Side-chain swaps in a minibinder for VapC

The target is the bacterial ribonuclease VapC: MIVYLDASALVKRYISEAGSRETERLIERASAVATSVVSRAEVAAGLARAGRLRVISQNDAASALQVFRSQWPDYLRLQVTETLIARADALAWDQGLRGYDAVHLAAAIVWQETIGESVTLATFDRQLWSAGGRIGLTPWPATLA

The starting design is a 70-residue minibinder: MFEFFSKKELNEFMDGLFNSDKIDELHKYIKNKKYDKKEKDFLKRMLRNFKKATDELSEEELQELLKELD

Backbone model:
């Protein structure tokens, strides 16, 4: 199983919340796991917001960010080149996605095209999840409430 | 197919391929490894697919990498 994580899925590793156990099990079973380089900024922003909104304590948010930073070099981090951005441009227009969702979708579909095998798009963002299914990725979780 | 590669091996190949600053590291990595026929066939397919998907490799660069996998 080949798994691409967007930031909404990736952050589940660093905040204990709904979907965290399932996400960890998905990653453990995967033969390959990738994300976009933009996920670094998005995960950091998500942890900061969780601290500000008191979803977790600010100390716990800071600790989670430090863990994420230490693990970041171990991820396969798909780069954002001009060629990838051209794909994201078209996907944002065609699929009605905000910019970061289009970057994730482009990264996942290019990765699928390169490998020549089905990529599981792991996301909890409904718009990205739906677009992935329409263009031939396998969205995960199978049912997004 | 990915049962043939450790996560580290696949990550190193993918990182060299998707990051133009590391293409020389990809050449070194290929030269330092022995691949069986199934592994070679998979990596060659992936290189061709990458060229089609991204236009990030020239035809000359693609042929050099394919030759190194022979």
């Amino acid at each position: 199983m080949i798994v691409y994580l967007d930031a909404s899925a990736l952050v589940k590793r660093y905040i204990s919340e709904a979907g965290s156990r399932e996400t960890e099990r998905l990653i453990e079973r995967a033969s390959a796991v990738a994300t976009s380089v933009v996920s670094r900024a998005e995960v950091a922003a998500g942890l900061a917001r969780a601290g500000r909104l008191r979803v977790i304590s600010q100390n716990d948010a800071a600790s989670a960010l430090q863990v994420f930073r230490s693990q970041w070099p171990d991820y396969l981090r798909l780069q954002v080149t001009e060629t990838l951005i051209a794909r994201a441009d078209a996907l944002a227009w065609d699929q009605g996605l905000r910019g970061y969702d289009a970057v994730h979708l482009a990264a996942a579909i290019v990765w699928q095209e390169t490998i020549g095998e089905s990529v599981t798009l792991a996301t909890f963002d409904r718009q990205l999840w739906s677009a992935g299914g329409r263009i031939g990725l396998t969205p995960w979780p199978a049912t997004l409430a | 197919m990915f049962e043939f590669f450790s996560k580290k091996e696949l990550n190193e190949f993918m990182d060299g391929l998707f990051n133009s600053d590391k293409i020389d590291e990809l050449h070194k990595y290929i030269k330092n490894k022995k691949y069986d026929k199934k592994e070679k066939d998979f990596l060659k397919r992936m290189l061709r697919n990458f060229k089609k998907a991204t236009d990030e490799l020239s035809e000359e660069e693609l042929q050099e990498l394919l030759k190194e996998l022979d």

Every structure and outcome here is a computed prediction, and none comes from an assay.

Mutant 1. Problem: Each swap is made in the binder, on the best design so far, called the template. L17, in the first helix, only grazes target T114. What does L17G do to binding? Solution: Predicted binding suffers, and the template stays. The mutant has no reliable modelled placement on the target. Glycine is a poor helix former and removes a nonpolar side chain, so the damage may be to the binder's own fold.

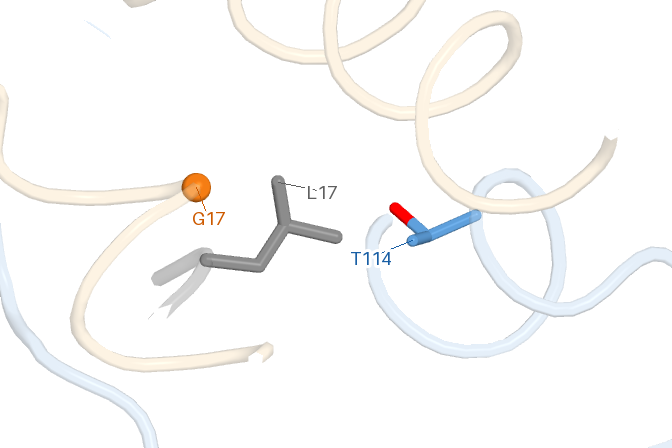
L17G near target T114, with the old side chain gray, the new one orange and target residues blue. Only one of the repeated predictions is pictured each time, with dashes for its possible hydrogen bonds; the discussion ignores those that don't recur across predictions.

Mutant 2. Problem: Binder E56, in a loop, hydrogen-bonds to target T81 and T83 and rests against T81. Is E56Q likely to make the binder stickier? Solution: No, predicted binding is about unchanged, and the swap is not kept. Q56 still rests against T81 but loses the hydrogen bonds, while binder F2 slips off target E117. Those bonds apparently contribute little.

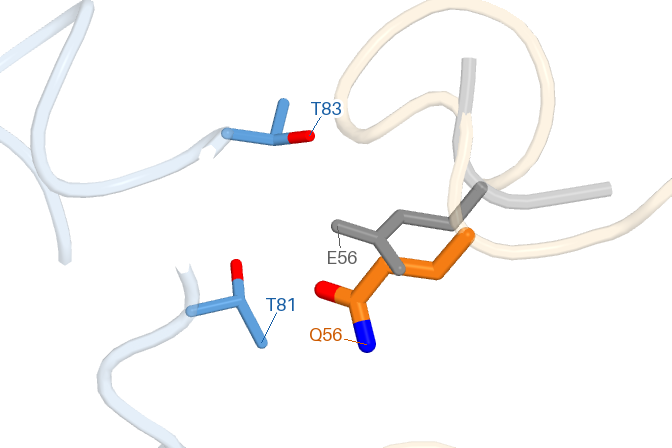
E56Q beside target T81 and T83.

Mutant 3. Problem: N11, in the binder's first helix, just brushes target L76. Does N11F compromise binding relative to the template? Solution: No, it is a large predicted improvement, and this mutant becomes the template. F11 lies against the target loop residues D74, Y75 and L76. A broad aromatic ring probably buries surface that the small, polar asparagine leaves uncovered.

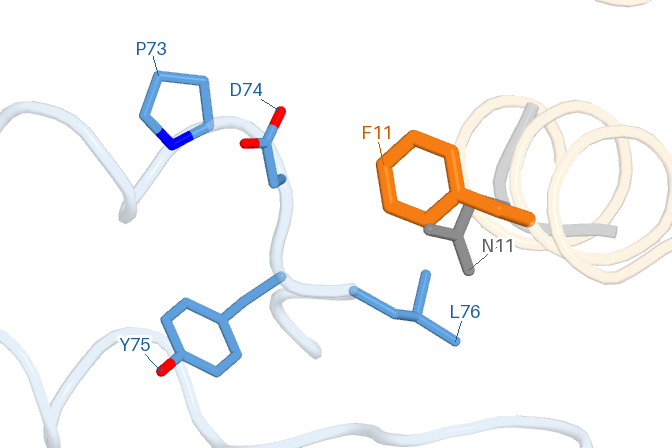
N11F with target P73, D74, Y75 and L76.

Mutant 4. Problem: Binder F2, in the N-terminal loop, contacts target I2, S31, I115 and E117. Suppose we swap in F2E. Would that be an upgrade? Solution: No, the prediction is more of a wash, and the template stands. E2 sits against target S31 and hydrogen-bonds to it and to the backbone of the target's M1. Either these polar contacts make up for the ring, or the ring adds little to begin with.

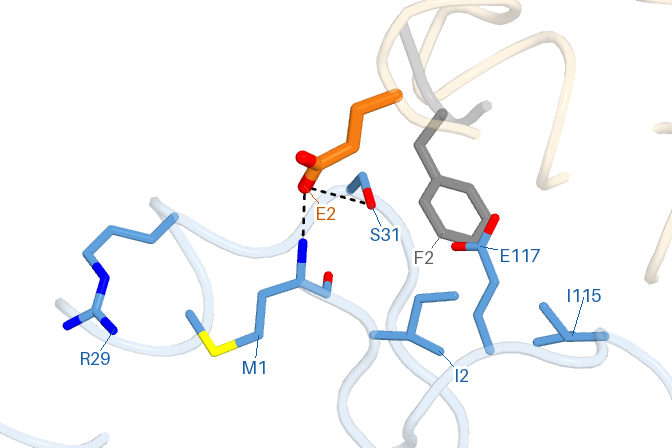
F2E with target M1, I2, R29, S31, I115 and E117.

Mutant 5. Problem: Binder F11 covers target D74, Y75 and L76. How would you characterise the effect of F11V? Solution: Unfavourable: modelled binding drops, so F11 stays. V11 makes only glancing contact with L76. Binder K7 also loses a hydrogen bond to the backbone of target E28, and binder M46 loses touch with target I115. Valine is probably too short to span the loop.

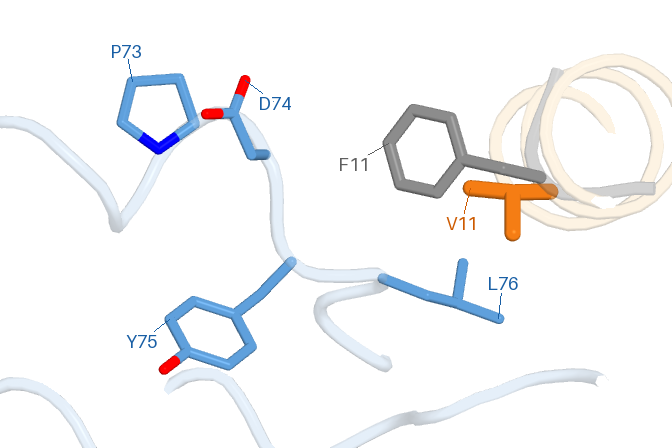
F11V with target P73, D74, Y75 and L76.

Mutant 6. Problem: F42, in the binder's third helix, lightly touches target I115. Is F42L likely to make the binder stickier? Solution: No, it is predicted to be less sticky and is dropped. L42 has no lasting contact with the target, although the backbone of binder M1 gains a hydrogen bond to target E117. So light a lost contact hardly explains the result; the ring may also brace the binder's helices.

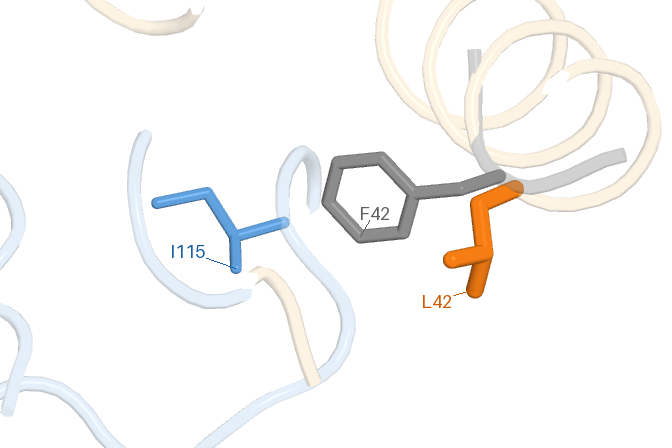
F42L near target I115.

Mutant 7. Problem: Binder N49, in the third helix, hydrogen-bonds to the backbone of target E113 and T114 and leans on T114. Does N49S compromise binding? Solution: Yes, predicted binding weakens, and N49 is retained. S49 still touches T114 but makes neither hydrogen bond, and binder F2 loses target I115. Serine is polar, yet seems too short to reach the backbone at the end of this target helix.

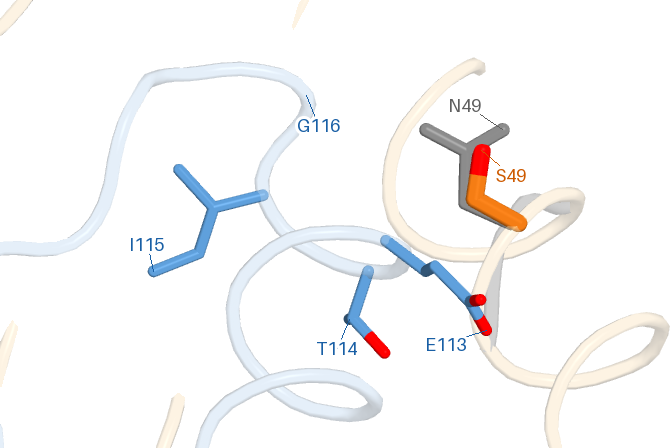
N49S with target E113, T114, I115 and G116.

Mutant 8. Problem: Binder M1 rests on target E117, and binder F2 on target I2, S31, I115 and E117. Would M1L+F2M be an upgrade? Solution: No, the pair is predicted to be a wash and is set aside. L1 keeps the E117 contact, while M2 touches only I2. Shedding the other contacts at no apparent cost suggests that the ring at position 2 is dispensable.

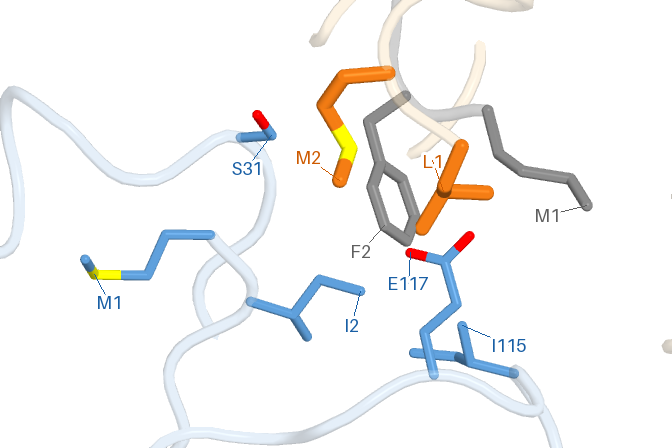
M1L+F2M with target M1, I2, S31, I115 and E117.

Mutant 9. Problem: Return to binder N49, whose amide bonds to the backbone of target E113 and T114. Characterise the effect of N49L. Solution: Strongly unfavourable: predicted binding falls steeply, and the template is unchanged. No dependable bound arrangement emerges, so new contacts cannot be read. Leucine is close to asparagine in size but cannot hydrogen-bond through its side chain. Together with serine, it suggests that this site needs both polarity and reach.

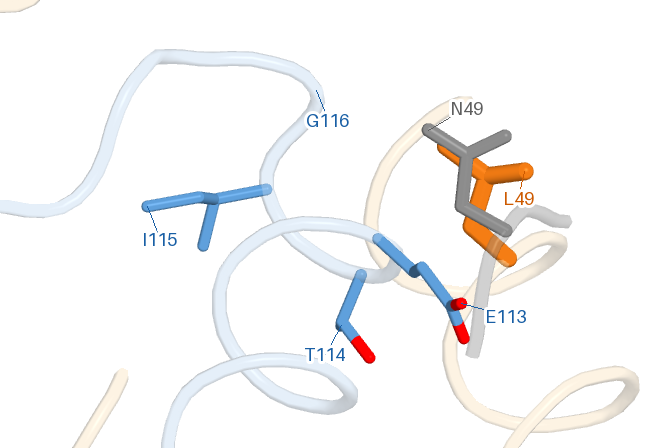
N49L with target E113, T114, I115 and G116.

Mutant 10. Problem: The ring of binder F11 lies along target D74, Y75 and L76. Is F11L likely to make the binder stickier? Solution: No, it is predicted to be far less sticky, and we keep F11. L11 merely skims D74, and binder F2 loses target E117. Neither aliphatic replacement covers the loop, so the flat ring probably matters beyond being nonpolar. The contacts do not explain why leucine fares worse than valine.

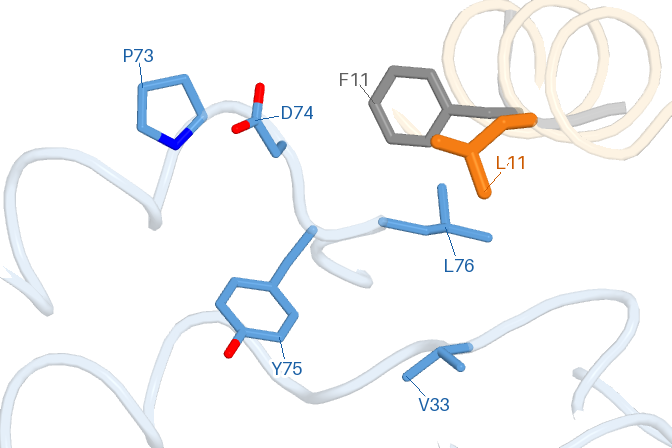
F11L with target V33, P73, D74, Y75 and L76.

Mutant 11. Problem: Binder F2 touches target I2, S31, I115 and E117, and M14, in the binder's first helix, touches target L76, W111 and I115. Does F2A+M14L compromise binding? Solution: No, it is a predicted improvement and becomes the template. L14 keeps L76 and W111, and the backbones of binder A2 and M1 hydrogen-bond to target E117. Binder K7 gains a bond to the backbone of target I27, and binder F18 trades target T114 for L76. The first helix may be seated better, but neither swap is tested alone, so neither can take the credit.

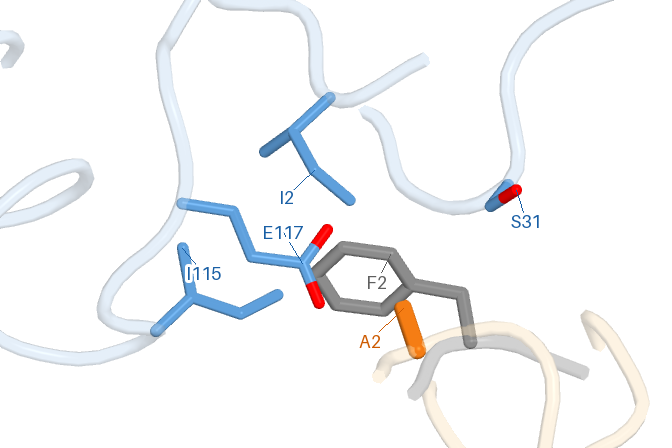
F2A with target I2, S31, I115 and E117.

Mutant 12. Problem: Binder L14 sits against target L76 and W111, while A53, in the third helix, faintly contacts target T83, R87, V110 and E113. Would L14T+A53V be an upgrade? Solution: No, it is a predicted downgrade and is discarded. T14 keeps both neighbours and hydrogen-bonds to W111, and V53 presses on V110 and E113. Binder L10, D15 and F18 gain contacts, but the N-terminal bonds to target E117 and the bond from binder K7 to target I27 vanish. Both new residues are β-branched and may suit their helices poorly, though the blame cannot be divided.

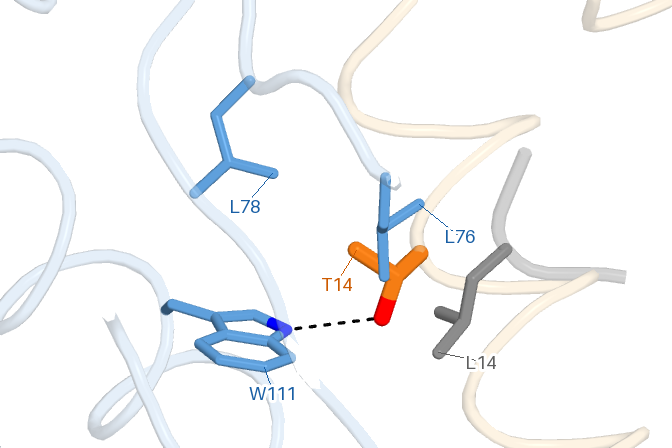
L14T with target L76, L78 and W111.

Mutant 13. Problem: K52, in the binder's third helix, has no persistent contact with the target. What is the effect of K52R? Solution: Neutral: predicted binding is essentially unaltered, and K52 stays. R52 finds no steady partner either. Exchanging one long, positive side chain for another away from the target presumably leaves the interface as it is.

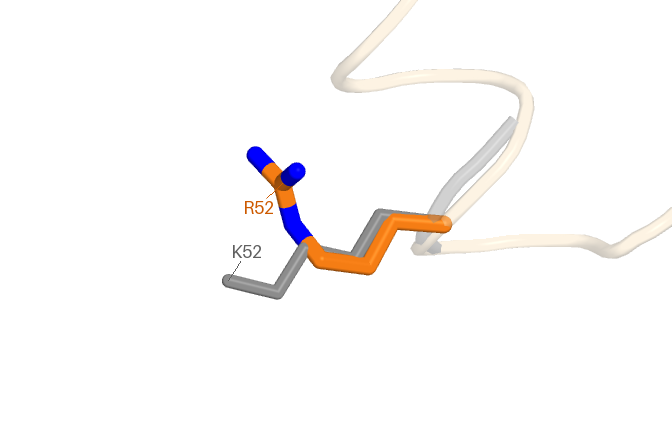
K52R, with no target residue close enough to be drawn.

Mutant 14. Problem: Binder D55, in the loop after the third helix, lies against target T83 and hydrogen-bonds to it. Is D55H likely to make the binder stickier? Solution: No, it is expected to be less sticky and is not adopted. H55 loses the bond and scarcely meets T83, although binder F18 regains target T114. A compact carboxylate probably pairs with the threonine more readily than a bulkier imidazole does.

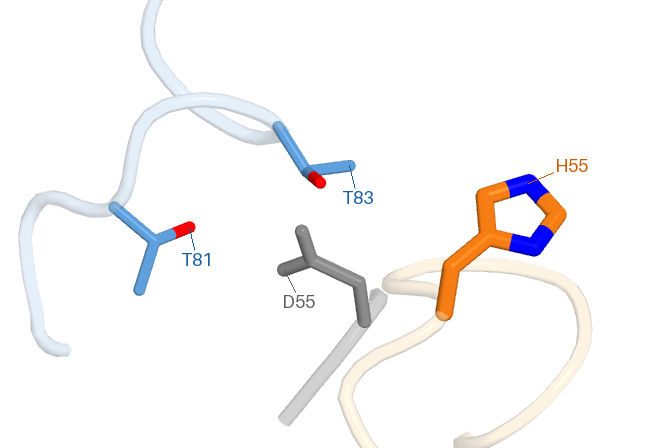
D55H with target T81 and T83.

Mutant 15. Problem: Binder L14 nestles against target L76 and W111. Does L14I compromise binding? Solution: No, it roughly matches the template in predicted binding, so L14 remains. I14 has the same partners, and binder F18 picks up target R77. This nonpolar patch seems to accept either isomer, which also argues against β-branching at position 14 as the sole trouble in mutant 12.

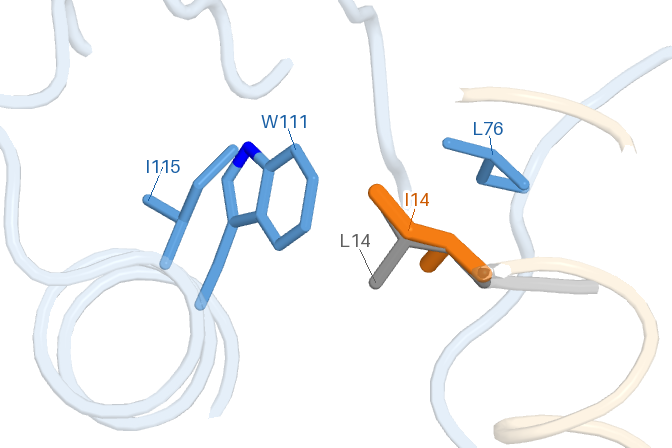
L14I with target L76, W111 and I115.

Mutant 16. Problem: Binder M1 hydrogen-bonds through its backbone to target E117. Suppose we swap in M1S. Would that be an upgrade? Solution: Yes, a predicted upgrade, and it becomes the template. S1 is only loosely in touch with E117, while binder F42 now settles against target I115. A small polar residue may suit the chain end, but the contacts give no clear account of the gain.

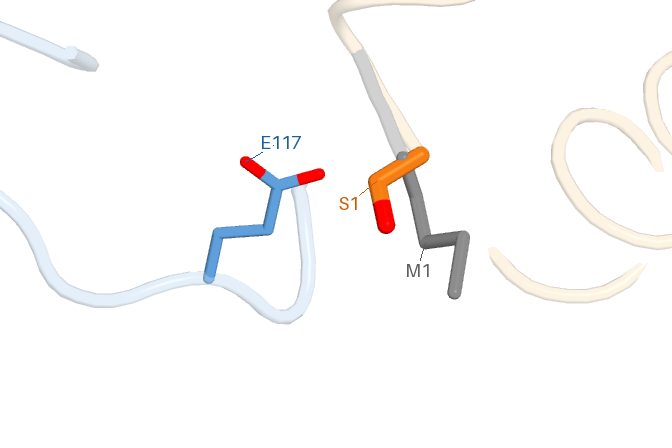
M1S near target E117.

Mutant 17. Problem: K7, in the binder's first helix, hydrogen-bonds to the backbone of target I27 and A30. Characterise the effect of K7L. Solution: Strongly unfavourable: modelled binding falls sharply, so K7 stays. L7 touches target S31 and makes neither bond. Binder F18 shifts from target L76 to T114 and binder F42 leaves target I115, while binder T54 and E56 gain bonds to target T83 and T81, respectively. Lysine's charged tip probably anchors the binder to backbone carbonyls at the end of a target helix, which leucine cannot do.

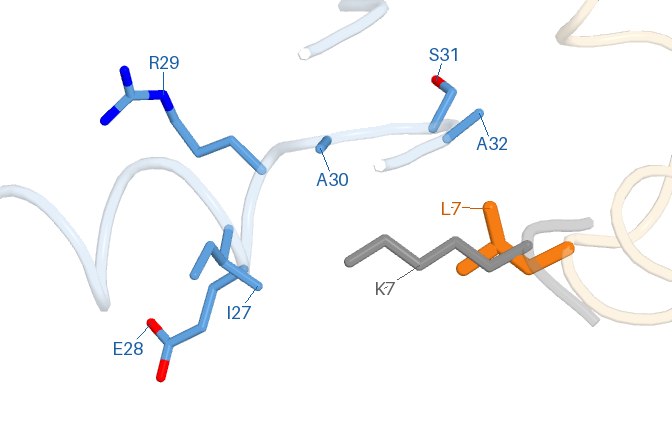
K7L with target I27, E28, R29, A30, S31 and A32.

Mutant 18. Problem: Binder L14 contacts target L76 and W111. Is L14Y likely to make the binder stickier? Solution: No, it is predicted to be much less sticky and is rejected. Y14 keeps those partners and also reaches target A32 and I115. Binder F18 moves from target L76 to T114, and binder E56 gains a bond to target T81. The ring may crowd the site or bury its hydroxyl; touching more residues need not mean a better fit.

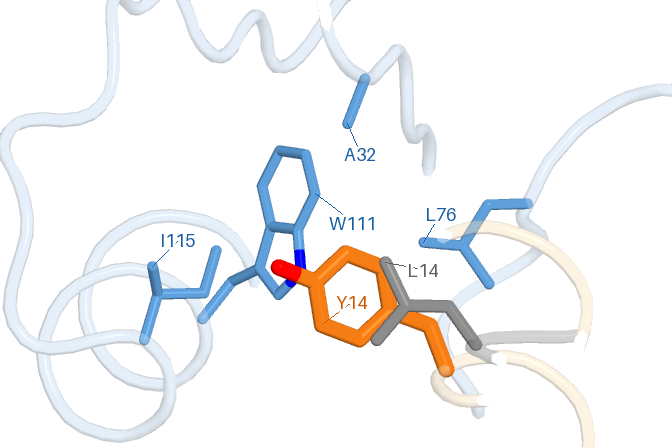
L14Y with target A32, L76, W111 and I115.

Mutant 19. Problem: M46, in the binder's third helix, rests against target T114 and I115. Does M46L compromise binding? Solution: No, predicted binding is about level, and the template is retained. L46 keeps T114 but loses I115. That contact seems expendable, perhaps because binder F42 also covers I115.

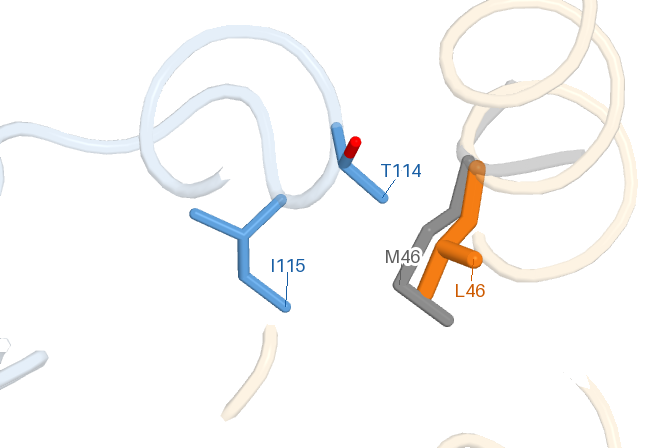
M46L with target T114 and I115.

The best design overall is mutant 16, which carries M1S+F2A+N11F+M14L. It is predicted to bind far better than the starting design, with a confidently modelled interface.

Its sequence is: SAEFFSKKELFEFLDGLFNSDKIDELHKYIKNKKYDKKEKDFLKRMLRNFKKATDELSEEELQELLKELD

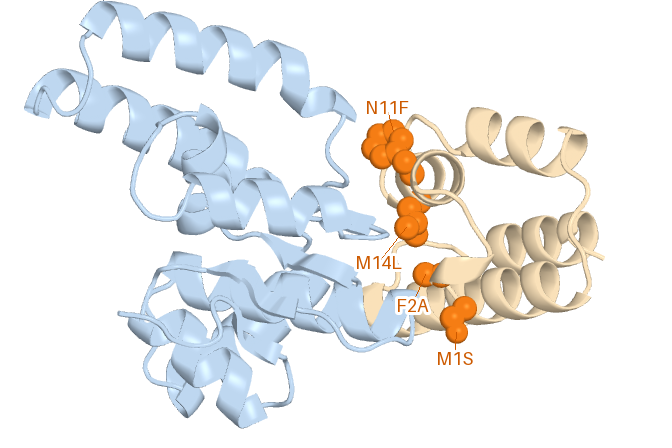
The whole final complex, with the target pale blue, the binder pale orange and the side chains that differ from the start as orange spheres.

What, then, does VapC want from a binder? The predictions favor a nonpolar face with well-placed polar anchors. Binder position 11 needs a broad ring, here phenylalanine, over target D74, Y75 and L76. Position 14 suits a medium aliphatic residue, leucine or isoleucine, against target L76 and W111. Binder F18 adjoins it on target L76, L78 and W111, and F50 meets target T114, though neither is varied here. Binder F42 and M46 complete the face around target T114 and I115, with leucine tolerated at 46.

The favored anchors are binder K7, bonding to the backbone of target I27 and A30, and binder N49, bonding to the backbone of target E113. Aspartate is preferred to histidine at binder position 55, near target T83. The N-terminus can do with small residues, and positions 52 and 56 accept conservative swaps.

The predictions argue against leucine at either anchor, serine at 49, valine or leucine at 11, tyrosine at 14, glycine at 17 and leucine at 42. They favor a side chain that fits its site over one that simply touches more of the target.